Substitutions in a minibinder against flagellar FliJ

The target is the flagellar protein FliJ from Haematospirillum.

Target sequence: MSRTLKGLVRLRKWDVDEKRRFLARLIASEEQLIALLLALEEQGIKERHAAAADPLGAGLTYGGYVRWAKERRETLEKTLKDLRRQISAARDTLAEAFKELKTSEIAEDNRIGREISMRERQERALQDDIGLEIYRRRGGRTSLLTRK

Starting minibinder sequence: MSADERVRELAEEYRRQARRFLRAARSRARAAADSDSESREIFERIIELLLSFVSQPPLYLISLLARARR

Folding the sequences together gives this model.
Amino acid sequence: MSRTLKGLVRLRKWDVDEKRRFLARLIASEEQLIALLLALEEQGIKERHAAAADPLGAGLTYGGYVRWAKERRETLEKTLKDLRRQISAARDTLAEAFKELKTSEIAEDNRIGREISMRERQERALQDDIGLEIYRRRGGRTSLLTRK
Amino acid sequence: MSADERVRELAEEYRRQARRFLRAARSRARAAADSDSESREIFERIIELLLSFVSQPPLYLISLLARARR
Repeated sequence: MSRTLKGLVRLRKWDVDEKRRFLARLIASEEQLIALLLALEEQGIKERHAAAADPLGAGLTYGGYVRWAKERRETLEKTLKDLRRQISAARDTLAEAFKELKTSEIAEDNRIGREISMRERQERALQDDIGLEIYRRRGGRTSLLTRK
Repeated sequence: MSADERVRELAEEYRRQARRFLRAARSRARAAADSDSESREIFERIIELLLSFVSQPPLYLISLLARARR
């Protein structure tokens, strides 16, 4: 019985660690998407300047670039929104796993405390029994009252 | 700074960014392999976006290189 509680604490520690690692992967991905949005913005500035400086070369292709960039930005923003929802859900899942771990740790601590208290009561009872037996052997007053 | 030096600087800046995005794509591929189907789908979309940036060199560099060779 008590071994299963100790095993449960270990299982819940593993679960918390797994969920923490998963959340970290999602956050790293969010950073990558933000870096892509910044890179797209920087690229757009450079492309506009090139189109203005070379209207018969880069300027002829600039319209296609603008449409491509708009589509890319929209996809990035949608993906970032989807990822942020998953990050929020992963944070809630981690918080719940951590709460369950703490509950199991408290239950294990309580079990240990009850075991210590039980052994203390057993030790006192043994010492009382030894003292009473020593009293009987020395011819204590209750023994003196026994038969004739 | 000469025009040729400016083009080289921009090209190297682009190459550094491309290498960073390729490393990020490899990292996301490893994460996708260890993920459930919903998370895997998001990681795969991120990989596609990263690779699309690397696959199309910027038009400003192409135009500048073409003009420099004339």

Every structure and effect described here comes from computer prediction rather than measurement.

In trial 1, with L10Q/S39R/R45Q/L59Y, the binder's predicted association with the target deteriorates sharply. In the parent sequence, the best design so far, S39 lies against target F22 and hydrogen bonds to Q86, R45 forms a salt bridge with target D82, and L59 meets target E47 and T61. L10 only grazes target K46. The variant cannot be placed reliably, so crowding by the larger arginine and tyrosine is only a guess. The parent sequence is kept.

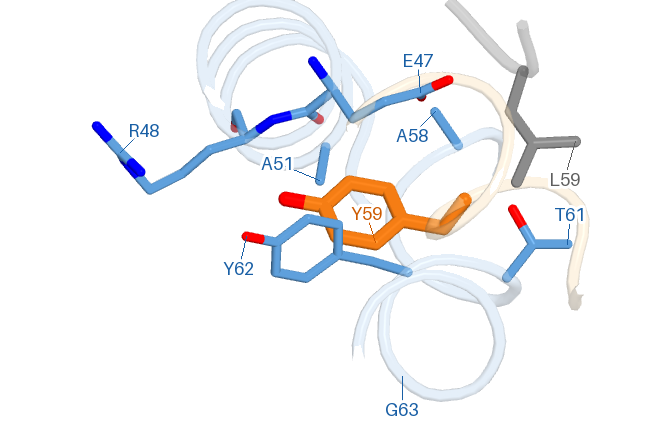
L59Y laid onto the parent's pose near target E47, T61 and Y62, with the old side chain gray, the new one orange and target residues blue. Each close-up shows one of several predicted models, with close polar atoms joined by dashes; the text counts only contacts that most of the models share.

In trial 2, under L10I/F43W/F53A/L59A, interaction with the target is expected to be strongly disfavoured. The parent's F43 rests on target L26 and S29, and its F53 covers target L36, A39 and L40. Tryptophan needs more room, while the alanines remove nonpolar surface. Either could matter, but no dependable complex emerges to separate them, and the variant is dropped.

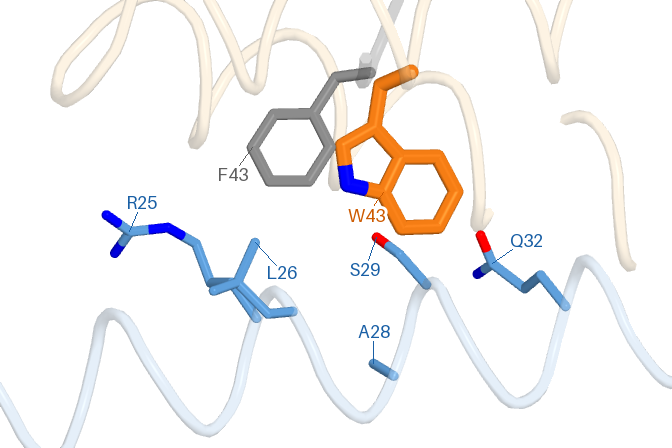
F43W laid onto the parent's pose beside target R25, L26 and S29.

In trial 3, after E13D/R20K/E38R/R45Q, the binder shows a large predicted loss in affinity. Binder R20 and E38 have little contact to lose, but E13 and R45 form salt bridges with target K46 and D82. Aspartate shortens the reach of the first, and glutamine removes the charge of the second. The variant's position on the target is too uncertain to confirm either explanation, and the parent sequence stays.

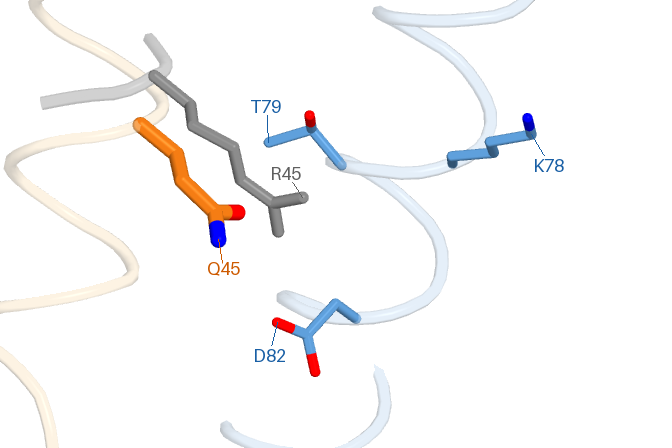
R45Q with target K78, T79 and D82.

In trial 4, per the model, L59P probably boosts affinity. At the start of the binder's third helix, leucine touches target T61 and makes a backbone hydrogen bond to E47. Proline has no amide hydrogen to donate, and its ring instead sits against target E47 and Y65. Proline is well suited to the first turn of a helix and may steady this end. Binder F21 also gains contact with target A35, and binder I46 with target S29. L59P enters the parent sequence.

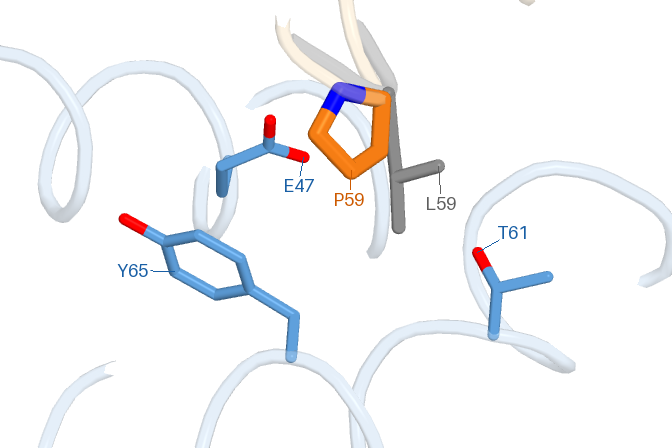
L59P with target E47, T61 and Y65.

In trial 5, with I42L, the modelled association improves. Isoleucine, in the binder's second helix, touches target D82, L83 and Q86, whereas leucine keeps only L83 and Q86. Binder F43 and I46 also lose touch with target S29, so the contacts do not explain the gain. Leucine's greater preference for helices may contribute. I42L is carried forward.

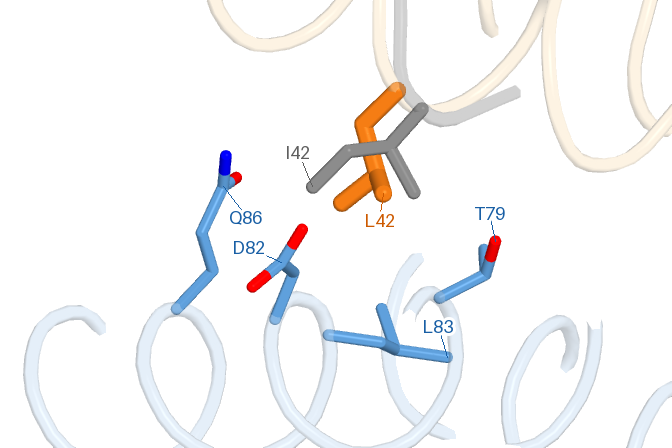
I42L with target T79, D82, L83 and Q86.

In trial 6, under L50F, interaction is predicted to be heavily disfavoured. This second-helix leucine only brushes target Q32 and L36, while phenylalanine presses against both and against L33. Despite new contacts from binder Q56 and Y60 to target W68 and A50, P59 loses target E47, Y60 loses target K46, and R45 loses its hydrogen bond to target T79. The ring may be too bulky, shifting the binder along its length. A lightly touching side chain does not always have room to grow, and L50 is retained.

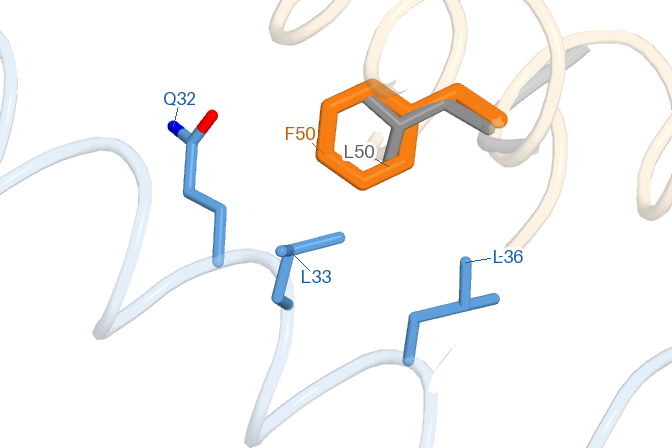
L50F with target Q32, L33 and L36.

In trial 7, after S27R, the binder's computed affinity is on a par with that of the parent sequence. Neither serine nor arginine makes a lasting contact from this first-helix position. Binder R28 loses its hydrogen bond to the backbone of target R25, and binder A31 slips off that residue, at no apparent cost. The substitution is not adopted here.

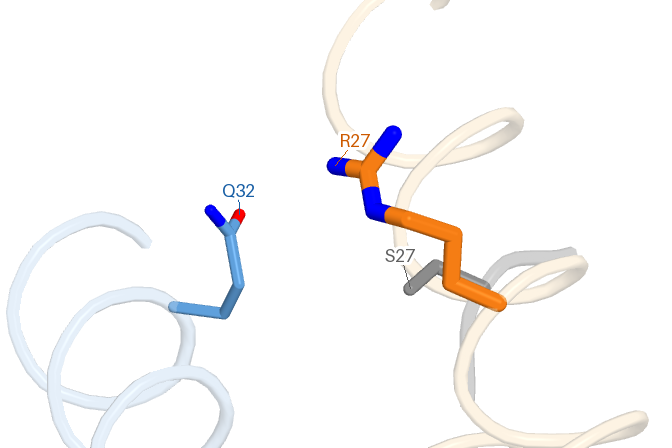
S27R with target Q32.

In trial 8, per the model, S52E probably leaves affinity about the same. Serine, in the second helix, skims target W68 and R72, while glutamate lies along R72 and forms a salt bridge with it. Binder R45 meanwhile loses its hydrogen bond to target T79. A new charge pair can bring little net benefit, perhaps because both partners give up contact with water. S52 stays.

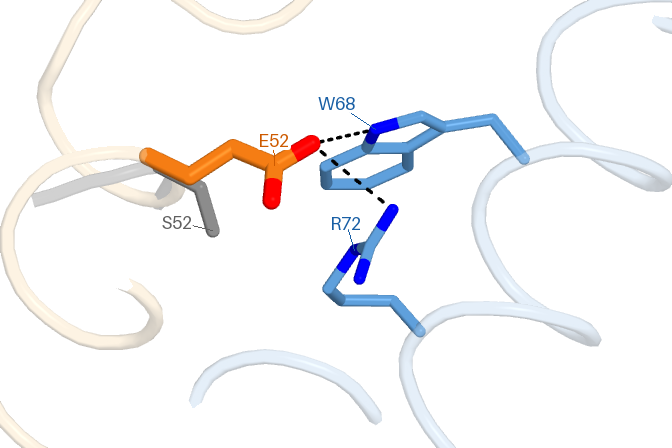
S52E with target W68 and R72.

In trial 9, with S27R/R28N/D34L/S37G, the predicted association improves. Binder R27 now hydrogen bonds to target Q32. N28 gives up arginine's bond to the backbone of target R25, keeps a bond to S29 and adds one to Q32. L34 lies against target R25, which aspartate hardly reached, while A31 loses that contact. Loop position 37 stays clear of the target, though glycine may ease the turn. Binder S39 regains its bond to target Q86, and L42 meets target D82.

S27R was neutral alone, so the gain appears to need at least one of the other substitutions, but none can be singled out. All four join the parent sequence.

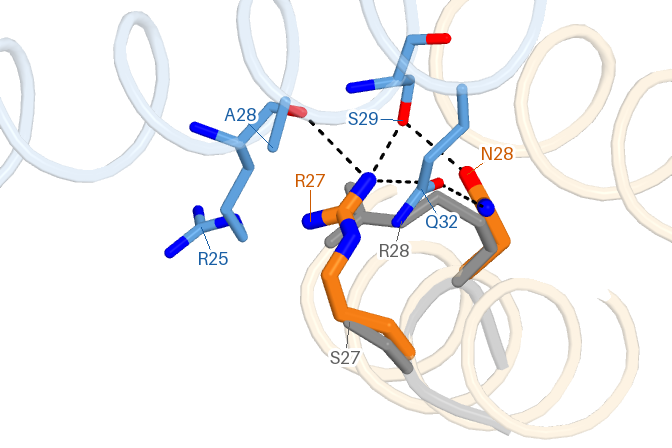
R28N and S27R with target R25, A28, S29 and Q32.

In trial 10, under F21K/I46L/L50F/F53L, interaction is expected to be much less favourable. The parent's F21 and F53 together cover target A35, L36, A39, L40 and Q43. K21 keeps only L36, and L53 leaves that patch for target R72. Binder L46 still meets target L33, and F50 leans on target Q32 and L36. Uncovering a largely nonpolar patch could be costly, but L50F was already damaging alone, so the loss cannot be assigned to the missing rings. The variant is discarded.

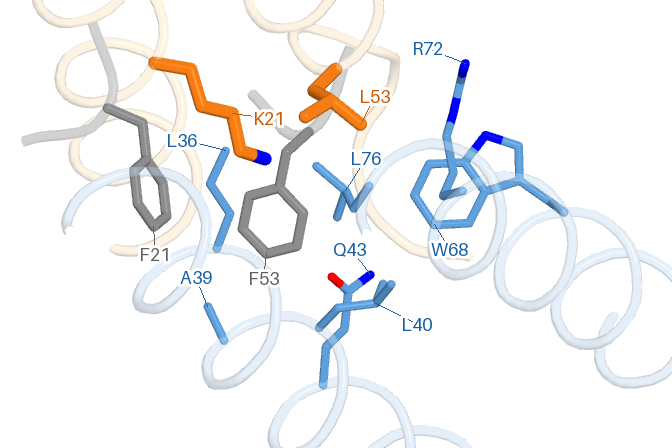
F53L and F21K with target L36, A39, L40, Q43 and R72.

In trial 11, after F53H, the binder shows roughly the same predicted affinity as the parent sequence. Histidine keeps target L36 but lets go of A39, L40 and Q43. Binder L50 settles against target L36 and binder A31 against target R25, which may compensate. A smaller, more polar ring thus seems acceptable here, though F53 is kept.

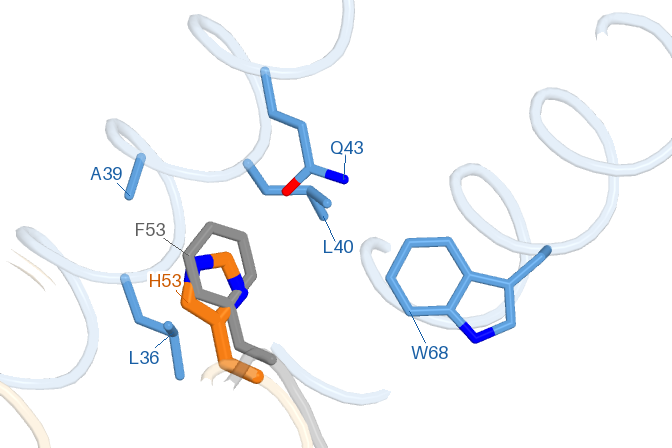
F53H with target L36, A39, L40 and Q43.

In trial 12, per the model, A31S probably makes little difference to affinity. Both small side chains sit at the fringe of target R25, and the added hydroxyl finds no partner on the target. The distant salt bridge from binder R67 to target D54 disappears, which suggests that it is dispensable. The parent sequence is unchanged.

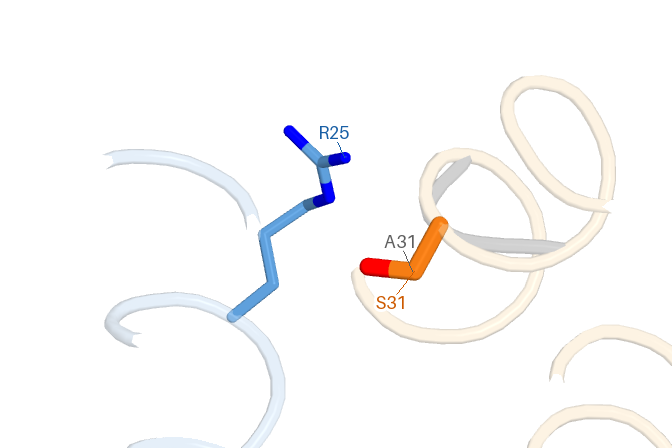
A31S with target R25.

In trial 13, with L10A/A11I/L42I/F53Y, the modelled association holds. Neither A10 nor I11 of the binder engages the target. I42 touches the same target residues as leucine, while Y53 keeps target L36 and A39 but loses L40 and Q43. Binder E38 gains a salt bridge to target R85 and a hydrogen bond to Q86, and R67 again loses target D54. Leucine's earlier advantage at position 42 may depend on context or be masked here. The variant is not carried forward.

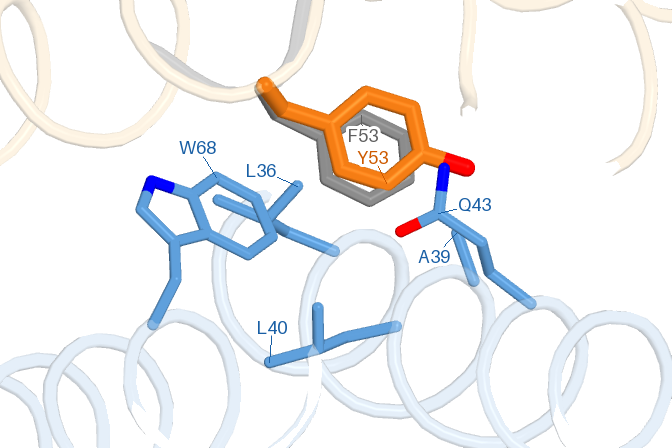
F53Y with target L36, A39, L40 and Q43.

In trial 14, under S63A, interaction is predicted to be essentially unaffected. In the starting design this third-helix serine hydrogen bonds to target D54, but in the parent sequence it merely grazes target A58, as does alanine. The hydroxyl seems to have little to do at the interface, and S63 remains.

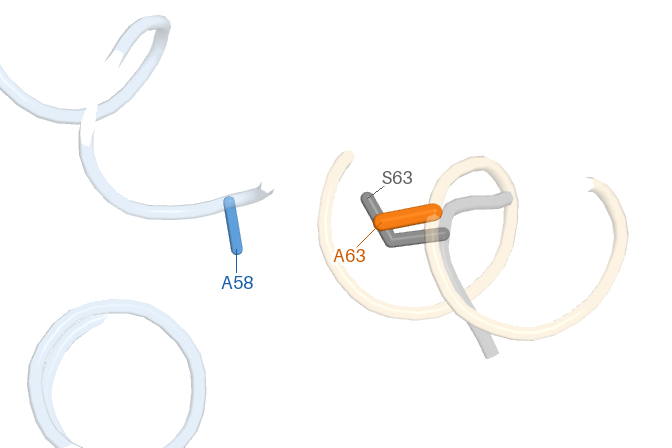
S63A with target A58.

In trial 15, after N28D/L42I/I46Y/Y60M, the binder suffers a steep drop in computed affinity. D28 keeps the hydrogen bond to target S29 but loses Q32. Y46 spreads from target L33 onto S29 and Q32, M60 trades side-chain contact with target E47 for A50, and I42 keeps leucine's partners. Although some contacts form elsewhere, binder L34, S39 and F53 lose target R25, F22 and Q43, respectively. Tyrosine may wedge the helices apart, as phenylalanine seemed to at position 50, but it is not tested alone. The parent sequence stands.

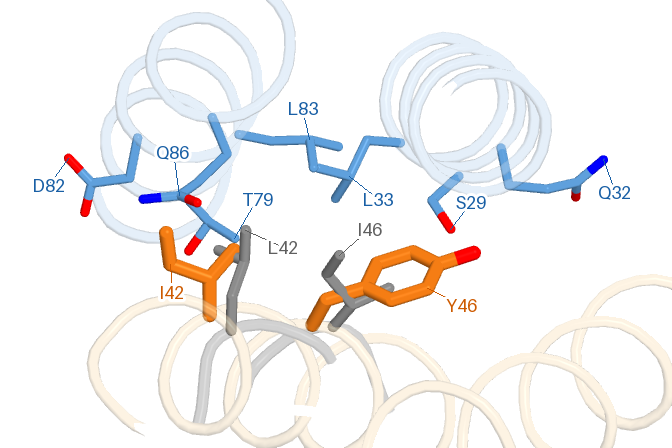
L42I and I46Y with target S29, Q32, L33, D82, L83 and Q86.

In trial 16, per the model, A24H/R27L/S52W/P58E probably lowers affinity greatly. In the parent sequence, A24 fits against target Q32, R27 and S52 hydrogen bond to target Q32 and R72, and the loop residue P58 rests on target Q43. The substitutions put bulk in place of small residues, remove those bonding groups and loosen the loop. Without a credible arrangement of the complex, the cause remains open, and none is kept.

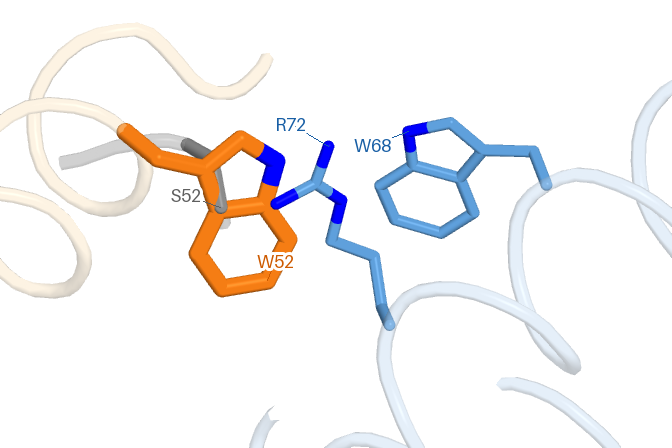
S52W with target W68 and R72.

In trial 17, with Q17V/F21Y/R45E/P58D, the predicted association deteriorates severely. The parent's Q17 lightly touches target A39 and E42, F21 covers target A35, L36 and A39, and P58 meets target Q43. R45E puts a negative charge where arginine paired with target D82, so repulsion is plausible, although target K78 is also near. No trustworthy complex is obtained to test this, and the parent sequence is retained.

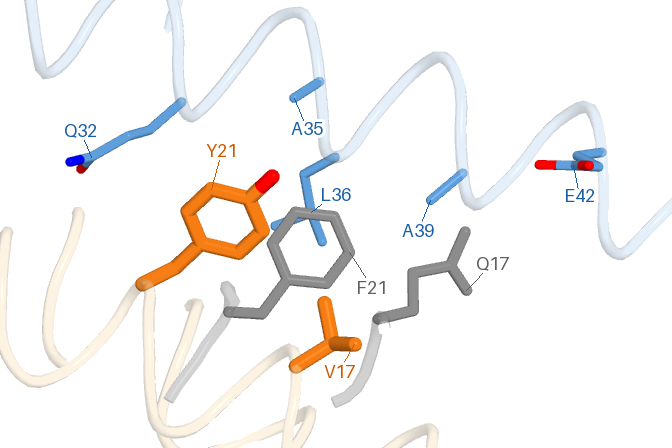
F21Y and Q17V with target Q32, A35, L36, A39 and E42.

The best design overall is the one from trial 9, carrying S27R/R28N/D34L/S37G/I42L/L59P. It is predicted to bind far better than the starting design, with a confidently modelled interface.

Final minibinder sequence: MSADERVRELAEEYRRQARRFLRAARRNARAAALSDGESRELFERIIELLLSFVSQPPPYLISLLARARR

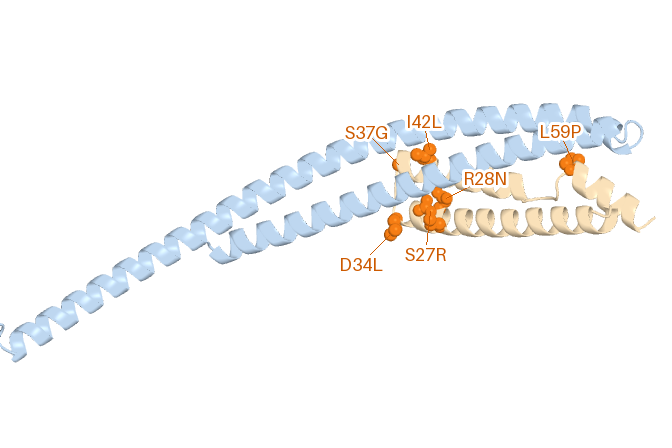
The whole final complex, with the target pale blue, the binder pale orange and side chains that differ from the start as orange spheres.

The predictions favour a binder that covers the target's nonpolar helical surface with closely fitted side chains. Binder F21 and F53 cover the patch around target L36 and A39, with histidine or tyrosine tolerated at 53. Binder F43, I46 and L49 meet target L26, L33 and L76, respectively. The individually supported gains are leucine at binder position 42, against target L83, and proline at 59, against target E47 and Y65.

Around this core, the favoured design offers hydrogen-bonding side chains at 27 and 28 to target Q32 and S29, and leucine at 34 to target R25, a combination supported only as a group with G37. It keeps small residues at 24 and 39, and pairs binder E13 and R45 with target K46 and D82. Binder positions 31 and 63 accept either alanine or serine, and an added salt bridge from 52 brings no clear benefit.

The predictions argue most directly against phenylalanine at binder position 50. They also caution against a large ring at 46, loss of the rings at 21 and 53, and replacement of R45 or P58, though these changes appear only alongside others. Fit appears to matter more to this target than added contact.